# A nanobody interface with a Dyella DUF2188 domain

The target is a DUF2188 domain-containing protein from an unclassified Dyella.

Target sequence: MLIIDIPFAPDRGAHWTIAIGRERRRSFASRQDAIQFAADEAERIQRIENRSVVINIEGADGLWRPFRTSLESIT

Starting nanobody, numbered sequentially along the chain: QVQLQESGGGLVQAGGSLRLSCAASGTISGIPMTGWYRQAPGKEREFVAAIFKTGRIRYADSVKGRFTISRDNAKNTVYLQMNSLKPEDTAVYYCAVFKEKANGFDVETYWGQGTQVTVSS

Computed backbone of the complex, before any changes:
């Protein structure tokens, strides 16, 4: 099972940086773009690699919430 | 829009303490998250500490146990107490506020002008 964490606030360089596994990192100037990429990548990984992906999103209240579905479920 | 003004920076010897303040103007009622970032010469701006309006707090590992963030809602002010300062803490410290946009996914970011902190060895 692969986990992608998306924080509420940016990290390095005032960007939202997400890690996909141990080797891939992507940085985004907006949180919405980070979330969109994670959702698209999760669908690709599930379809092509038959691996479960969980997208954890830190909410405005500071709580992390897991999502396992398409972008429509997230957006 | 939110305008942010930092104060409390300066020169301090290693092992010393400083308290930074960030006064917010305008309407900040309901701002979900307020925090501090820093940028050392030649490096990217990095996360230091944040406090959610719910009271949840997050620290960067490099400052945990030495720095304390707090928020005074009545004064619309956020503080960063910095203890046991090290030369590697030398940076411009930026106050930031983060507001969730109506779609619930994007985040608006507002930055202060920064305050210099210099820790001499």
């Amino acid at each position: 099972m692969l986990i992608i964490d998306i924080p509420f606030a940016p990290d390095r360089g005032a960007h939202w940086t997400i890690a996909i596994g141990r080797e891939r990192r992507r940085s985004f100037a907006s949180r919405q773009d980070a979330i969109q990429f994670a959702a698209d990548e999760a669908e690709r990984i599930q379809r092509i690699e038959n691996r479960s992906v969980v997208i954890n999103i830190e909410g405005a209240d500071g709580l992390w919430r897991p999502f396992r579905t398409s972008l429509e479920s997230i957006t | 829009q939110v305008q942010l003004q930092e104060s409390g920076g300066g020169l301090v010897q290693a092992g010393g303490s400083l308290r930074l303040s960030c006064a917010a103007s305008g309407t900040i009622s309901g701002i979900p998250m307020t925090g501090w970032y820093r940028q050392a010469p030649g490096k990217e701006r990095e996360f230091v500490a944040a406090i959610f309006k719910t009271g949840r707090i997050r620290y960067a590992d490099s400052v945990k146990g030495r720095f304390t963030i707090s928020r005074d809602n009545a004064k619309n002010t956020v503080y960063l107490q910095m203890n046991s300062l090290k030369p590697e803490d030398t940076a411009v410290y930026y106050c930031a506020v983060f507001k969730e946009k109506a779609n619930g996914f994007d985040v608006e970011t507002y930055w202060g002008q920064g305050t210099q902190v210099t820790v001499s060895s």

All structures and outcomes described here are computed predictions, not experimental measurements.

## The CDR2 and CDR3 contacts

The first variant is Phe52→Glu + Arg58→Pro + Gly104→Leu + Phe105→Tyr. In the binder's CDR2, Phe52 rests against target Phe8, Glu58 and the Ala60–Gly62 loop, while Arg58 forms a salt bridge with target Glu58. In CDR3, Gly104 grazes target Arg31, and Phe105 makes a backbone hydrogen bond to it while touching target Ile35, Ile74 and Thr75. The modelled interface deteriorates sharply, and no reliable pose emerges. Removing the salt bridge and placing a carboxylate near acidic target residues may both contribute.

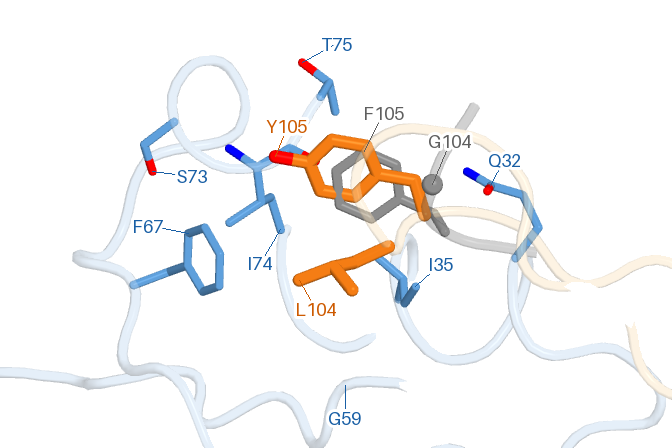
Phe105→Tyr and Gly104→Leu near target Ile35, Phe67, Ile74 and Thr75, with old side chains gray, new ones orange and target residues blue. These views use one predicted model apiece and draw its polar contacts as dashes; some don't hold up in repeat predictions, and the text doesn't count them.

Next comes Phe52→Tyr + Phe98→Trp + Val107→Pro + Thr109→Ile. Besides Phe52, this alters binder Phe98, which covers target Phe8, Ala9 and Pro10; Val107, which meets target Phe8, Trp16 and Arg31; and Thr109, which brushes target Trp16. The variant is a far poorer predicted binder, with no dependable placement. Changing several neighbours of target Phe8 at once may spoil the fit around its ring.

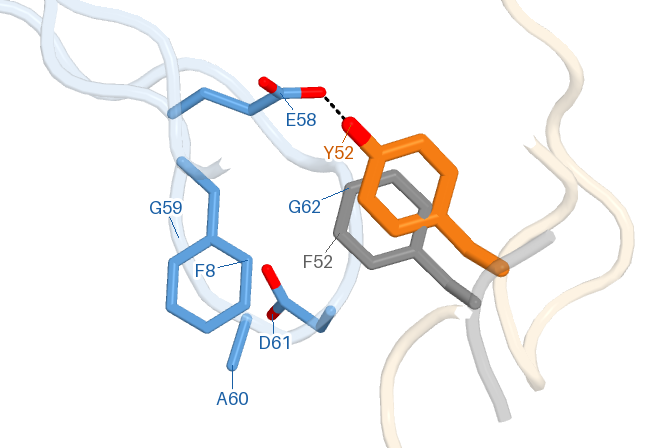
Phe52→Tyr beside target Phe8 and Glu58–Gly62.

Phe52→Tyr + Arg56→Trp + Phe105→Asn + Asp106→Ser revisits both loops. Binder Arg56 lies along target Gly62 and Leu63, and Asp106 hydrogen-bonds to the backbone of target Arg31 and touches Gln32. The modelled interaction gets much weaker, leaving the pose uncertain. Polar asparagine would be a poor substitute for a ring lying against two isoleucines, though the blame cannot be assigned to one replacement.

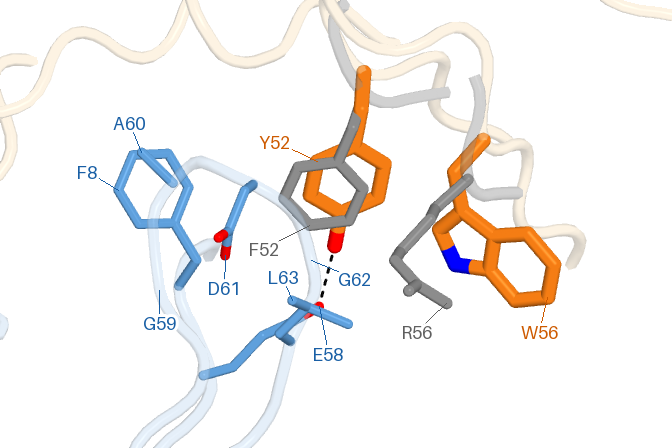
Phe52→Tyr and Arg56→Trp near target Phe8 and Glu58–Leu63.

In Phe52→Val + Arg56→Ser + Asn103→His + Phe105→Val, three contact residues shrink, and binder Asn103, which hydrogen-bonds to target Gln32, becomes histidine. The combination is predicted to weaken binding greatly. Val105 keeps the contacts of Phe105 and adds target Gln32, but Val52 only skims the Ala60–Gly62 loop, and neither Ser56 nor His103 holds a lasting contact. The shortened CDR2 side chains probably leave too little surface against the target.

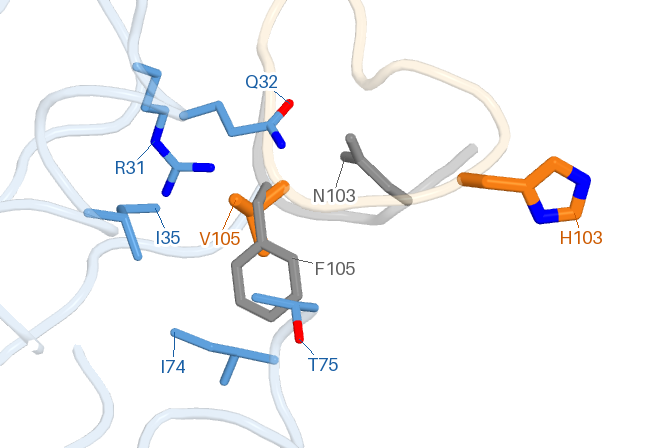
Phe105→Val and Asn103→His near target Arg31, Gln32, Ile35, Ile74 and Thr75.

Phe52→Ile + Lys99→Arg exchanges the same CDR2 ring for a branched chain and alters a CDR3 lysine at the edge of target Phe8. The modelled interface deteriorates. Arg99 remains peripheral, while Ile52 loses target Phe8 and Glu58 and hardly reaches the loop. Binder Thr54 also loses its hydrogen bond to the target Asp61 backbone, and Arg56 loses its packing. Hydrophobicity alone seems insufficient at 52, where a broad ring may support the neighbouring contacts.

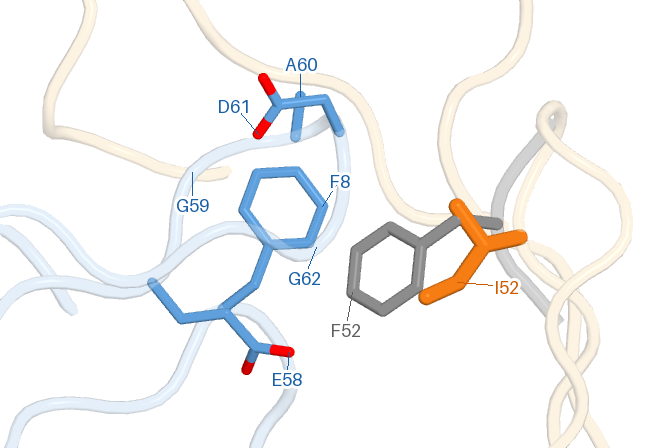
Phe52→Ile beside target Phe8 and Glu58–Gly62.

## The rim near target Gln32

Lys53→Ser + Asn103→Ser replaces a CDR2 lysine that has no persistent target contact, along with the asparagine bonded to target Gln32. Predicted binding is essentially unchanged, and the starting design remains the current lead. Ser53 stays out of contact, and Ser103 only brushes Gln32. The lost hydrogen bond appears dispensable, as is common where water can take its place.

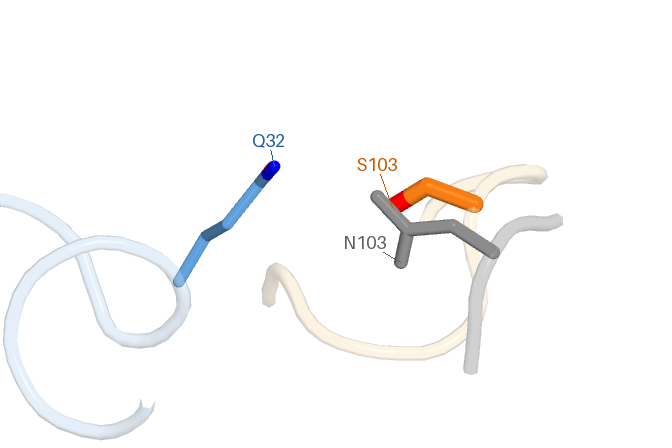
Asn103→Ser beside target Gln32.

Pro32→Leu + Arg56→Lys + Asn103→His + Asp106→Pro changes both binder residues at target Gln32, the arginine along target Gly62 and Leu63, and a CDR1 proline touching target Phe8 and Ala60. The modelled interaction holds about level, and the variant is not kept. Leu32 and Lys56 preserve their predecessors' contacts, while His103 and Pro106 disengage. Elsewhere, some packing against target Phe8 and Pro10 disappears, and binder Phe47 gains a backbone hydrogen bond with target Asp11. The polar contacts at 103 and 106 seem replaceable, although that gain may mask a cost.

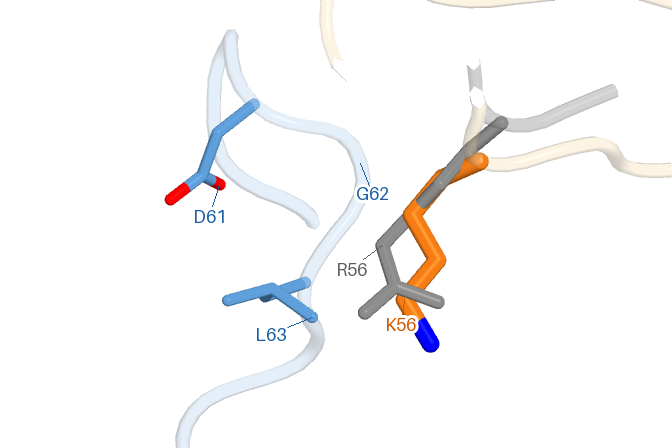
Arg56→Lys beside target Asp61, Gly62 and Leu63.

## The target's Phe8–Pro10 loop

Phe98→Tyr + Asp106→Ser adds a hydroxyl to the binder ring covering target Phe8–Pro10 and replaces the aspartate bonded to target Arg31. The result is a much poorer predicted binder that cannot be positioned with confidence. Since the preceding variant tolerates losing Asp106, suspicion falls on Tyr98, whose hydroxyl may lack room or a bonding partner. Neither replacement is isolated here.

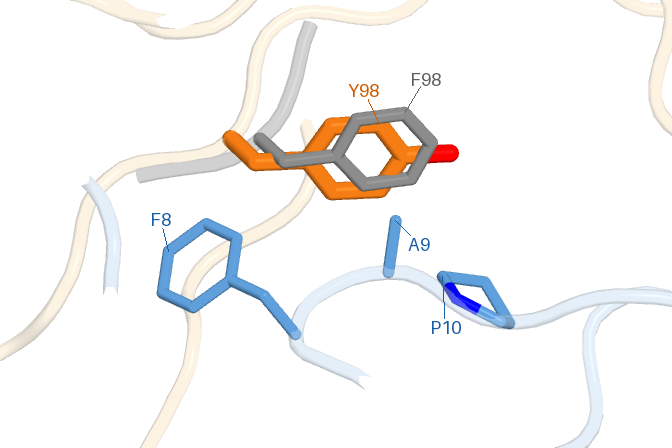
Phe98→Tyr beside target Phe8, Ala9 and Pro10.

Phe98→Leu, on its own, puts a smaller aliphatic side chain against the same target residues. The modelled interface improves, and this variant becomes the current lead. Leu98 keeps target Phe8 and Ala9 but gives up Pro10. Framework Phe47 now touches target Asp11 and forms a backbone hydrogen bond with it, and binder Arg58 adds packing against target Glu58. Less bulk at 98 may let the surrounding surfaces settle together.

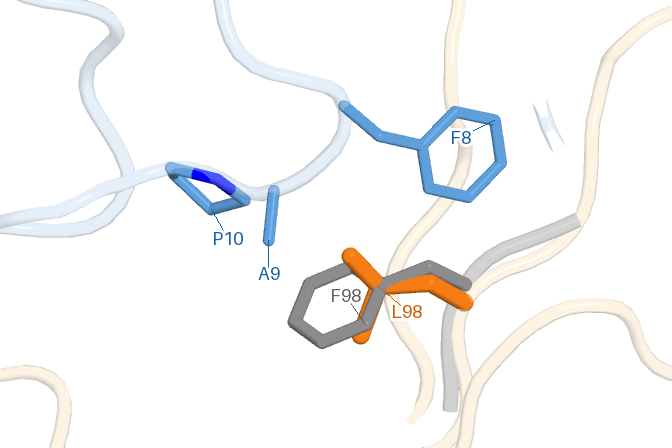
Phe98→Leu beside target Phe8, Ala9 and Pro10.

## Around target Ala60 and Arg31

With Leu98 in place, the next variant is Phe52→Val + Arg56→Ile + Glu100→Ser + Phe105→Tyr. It alters the two CDR2 residues along the target loop, the ring beside target Ile35, and binder Glu100, which touches target Phe8 and Ala60. The modelled interaction gets far weaker, and no trustworthy pose is found. Shortening both 52 and 100 plausibly uncovers Phe8 and Ala60, although the other replacements may matter too.

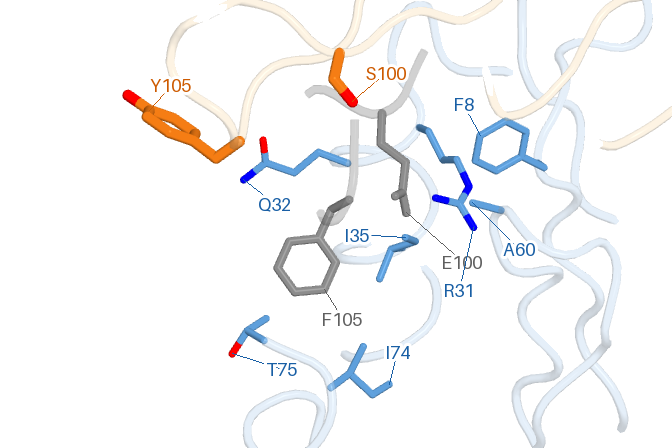
Phe105→Tyr and Glu100→Ser, with the variant overlaid on the earlier design's pose, near target Phe8, Arg31, Ile35, Ala60 and Ile74.

Gly104→Ile gives a side chain to the CDR3 position that grazes target Arg31. This is predicted to weaken binding. Ile104 still makes only glancing contact. Binder Lys53 and Glu100 gain hydrogen bonds to the target Ala60 backbone and Phe105 reaches target Ile57, but Pro32 loses its packing and Phe47 its bond to target Asp11. The isoleucine apparently shifts the interface without finding a surface to bury against.

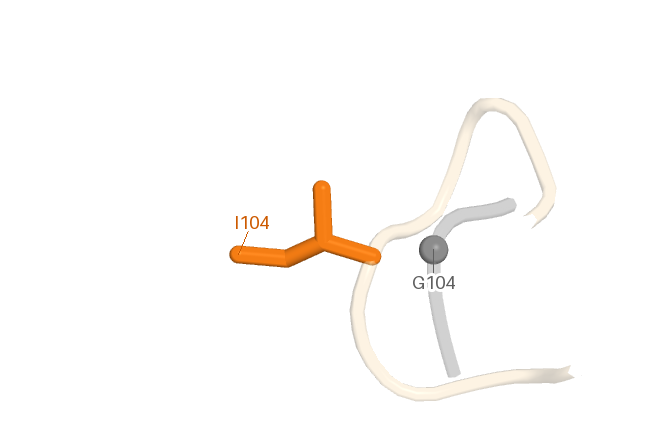
Gly104→Ile, with no target residue near enough to be drawn.

Lys53→Ser now appears alone, at a CDR2 position that still has no regular partner on the target. The modelled interface deteriorates. Ser53 hydrogen-bonds to the backbone of target Ala60, and Leu98 regains target Pro10, but the Pro32 packing and the Phe47 hydrogen bond again disappear. In this setting, the new bonds seem not to repay what is displaced.

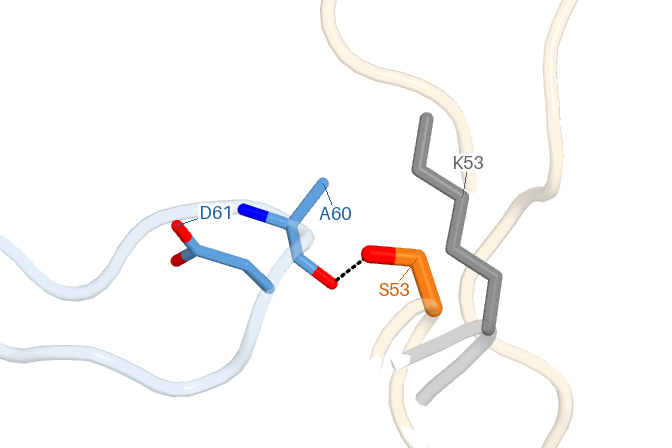
Lys53→Ser beside target Ala60 and Asp61.

Pro32→Ala + Met33→Ala + Arg56→Lys + Leu98→Phe trims two CDR1 residues, Pro32 at target Phe8 and Ala60 and Met33 at Phe8 and Ala9. It also swaps the basic residue along target Gly62 and restores the ring at 98. Predicted binding stays about the same, so the current lead stands. Ala32 and Lys56 keep the earlier contacts, Ala33 retains only Phe8, and Phe98 recovers Pro10. Smaller CDR1 residues may make room for the ring, suggesting that the best size at 98 depends on its neighbours.

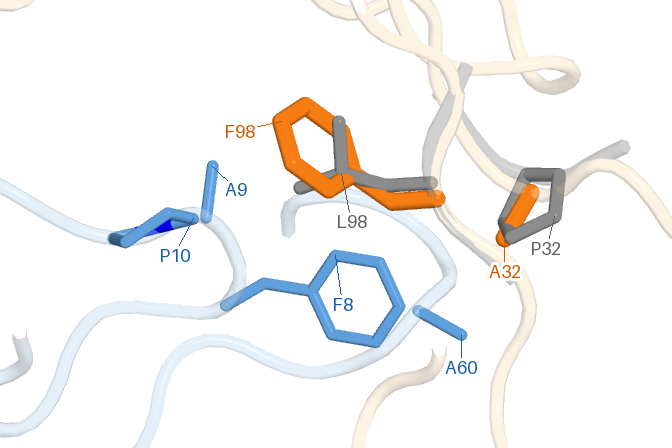
Leu98→Phe and Pro32→Ala near target Phe8, Ala9, Pro10 and Ala60.

## CDR3 beside target Trp16 and Phe67

Gly104→Ile + Val107→Ile combines the replacement at the edge of target Arg31 with a slightly larger residue against target Phe8, Trp16 and Arg31. The modelled interaction gets stronger, and the pair is carried forward into the current lead. Ile107 keeps the valine's partners. Ile104 now makes a backbone hydrogen bond to Arg31 and nestles against target Ile57, Glu58, Gly59, Arg65 and Phe67. Binder Lys53 and Glu100 bond to the target Ala60 backbone, while the Pro32 packing and Phe47 bond are lost.

Because Ile104 alone is unfavorable, Ile107 may help seat the loop so that Ile104 can be buried. The effect of Ile107 without Ile104 is unknown.

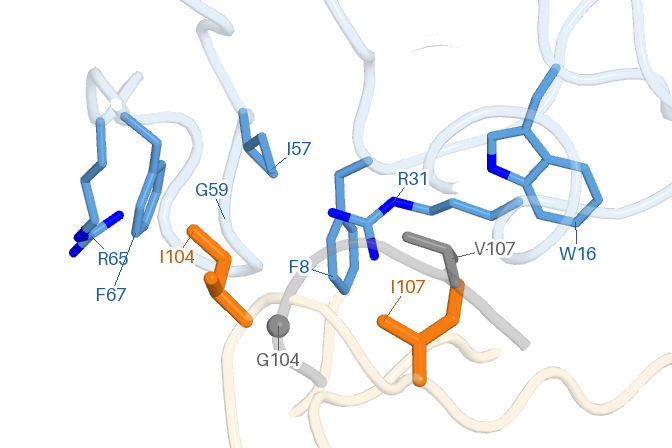
Gly104→Ile and Val107→Ile, with the old binder overlaid on the new pose, near target Phe8, Trp16, Arg31, Ile57, Arg65 and Phe67.

Phe52→Ser + Ile107→Tyr removes the binder ring, which now lies against target Glu58 and Ala60–Gly62, and introduces one beside target Phe8 and Trp16. This is predicted to weaken binding severely, and the complex has no well-defined arrangement. Serine may leave a gap, while tyrosine may crowd a site that suits isoleucine.

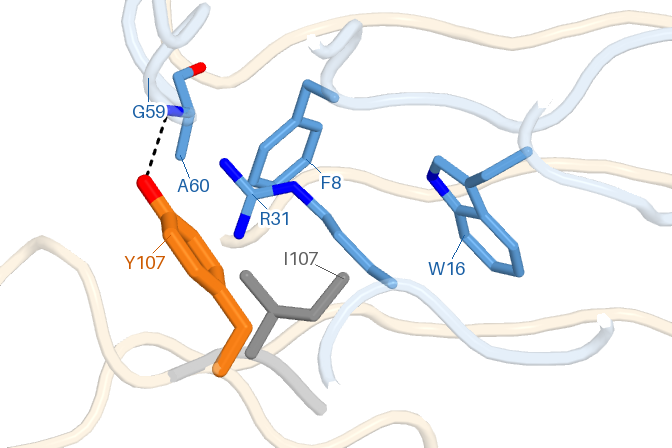
Ile107→Tyr near target Phe8, Trp16, Arg31, Gly59 and Ala60.

Phe52→Arg + Ile107→Tyr changes the same two contacts, this time placing a positive charge near target Glu58 and Asp61. It too is a far poorer predicted binder without a credible pose. Any charge attraction seems unable to offset the lost ring, the tyrosine, or both.

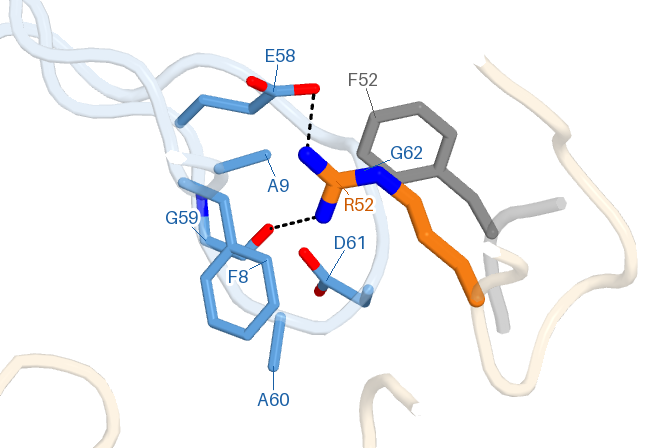
Phe52→Arg near target Phe8, Ala9 and Glu58–Gly62.

Ile107→Pro changes only the binder residue against target Phe8, Trp16 and Arg31. The modelled interface deteriorates markedly. Pro107 touches the same residues, but binder Lys53 and Glu100 lose their bonds to target Ala60. The return of some earlier contacts, including the Phe47 and Asp106 hydrogen bonds, does not compensate. Proline restricts the backbone and lacks an amide hydrogen, so it probably distorts CDR3.

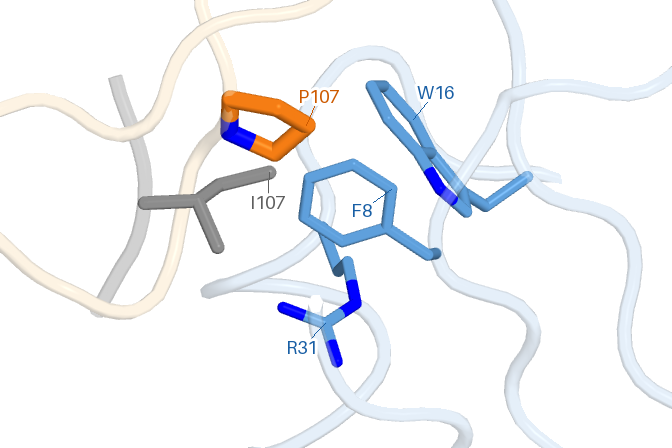
Ile107→Pro beside target Phe8, Trp16 and Arg31.

## CDR2 along target Ala60–Gly62

In Lys53→Ser + Thr54→Asn + Arg56→Ile + Lys99→Ile, binder Lys53 and Thr54 begin hydrogen-bonded to the backbones of target Ala60 and Asp61, respectively. Arg56 only skims target Gly62, as Lys99 does target Phe8. The variant is a better predicted binder and becomes the current lead. Ser53 keeps the backbone bond and adds another to Ala60, Asn54 preserves the Asp61 contacts, and Ile56 settles against Gly62. Ile99 remains peripheral. Binder Ile31 gains target Ala60, Phe52 regains target Phe8, and Arg58 bonds to the target Gly62 backbone.

Ser53 may suit this lead because the residue is already against Ala60, so the competing contacts are no longer there to lose. The gain nevertheless belongs to all four replacements together.

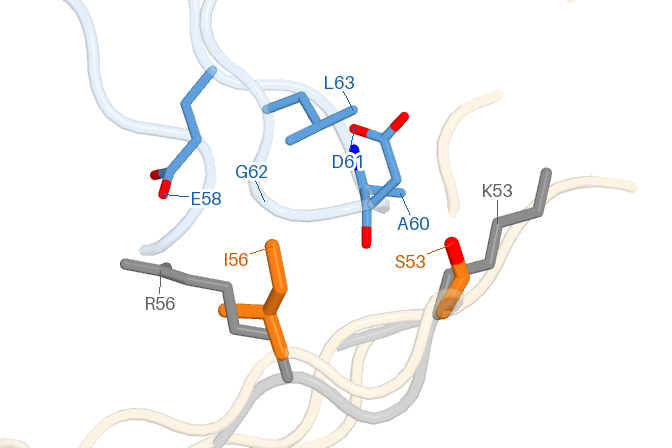
Lys53→Ser and Arg56→Ile beside target Glu58 and Ala60–Leu63.

## What the target favors

This last variant is the best overall, with a confidently modelled interface and much stronger predicted binding than the start. It carries Lys53→Ser + Thr54→Asn + Arg56→Ile + Phe98→Leu + Lys99→Ile + Gly104→Ile + Val107→Ile.

Final sequence: QVQLQESGGGLVQAGGSLRLSCAASGTISGIPMTGWYRQAPGKEREFVAAIFSNGIIRYADSVKGRFTISRDNAKNTVYLQMNSLKPEDTAVYYCAVLIEKANIFDIETYWGQGTQVTVSS

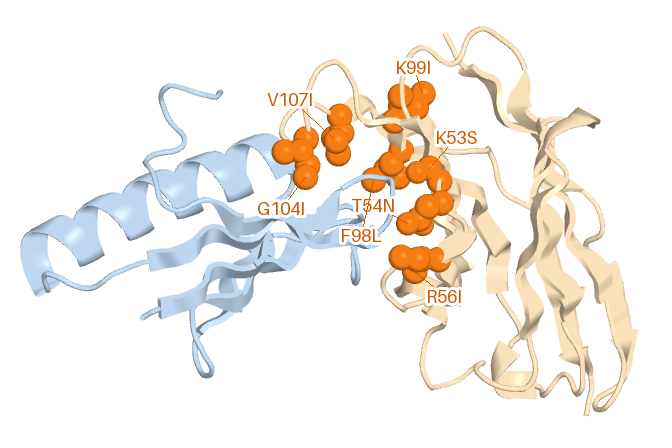
The final complex, with the target pale blue, the binder pale orange and side chains that differ from the start shown as orange spheres.

The predictions favor a close nonpolar fit around target Phe8, with binder Met33, Phe52, Leu98 and Ile107. They also favor pairing Ile107 with Ile104, which covers the target's Ile57–Gly59 strand and Phe67, while Phe105 lies against target Ile35, Leu71 and Ile74.

Along the target's Ala60–Gly62 loop, the favored design offers hydrogen bonds to the backbone from Ser53, Asn54, Arg58 and Glu100, with Ile56 alongside. Binder Arg58 keeps its salt bridge to target Glu58, and framework Tyr37 and Arg45 bond to the backbone at target Pro10 and Gly13. The polar contacts from binder 103 and 106 appear optional.

The predictions argue against proline at binder position 107, and against introducing Ile104 or Ser53 without their accompanying replacements. On evidence from combined replacements only, they also favor keeping Phe52 and avoiding tyrosine or tryptophan at 98 and tyrosine at 105 or 107.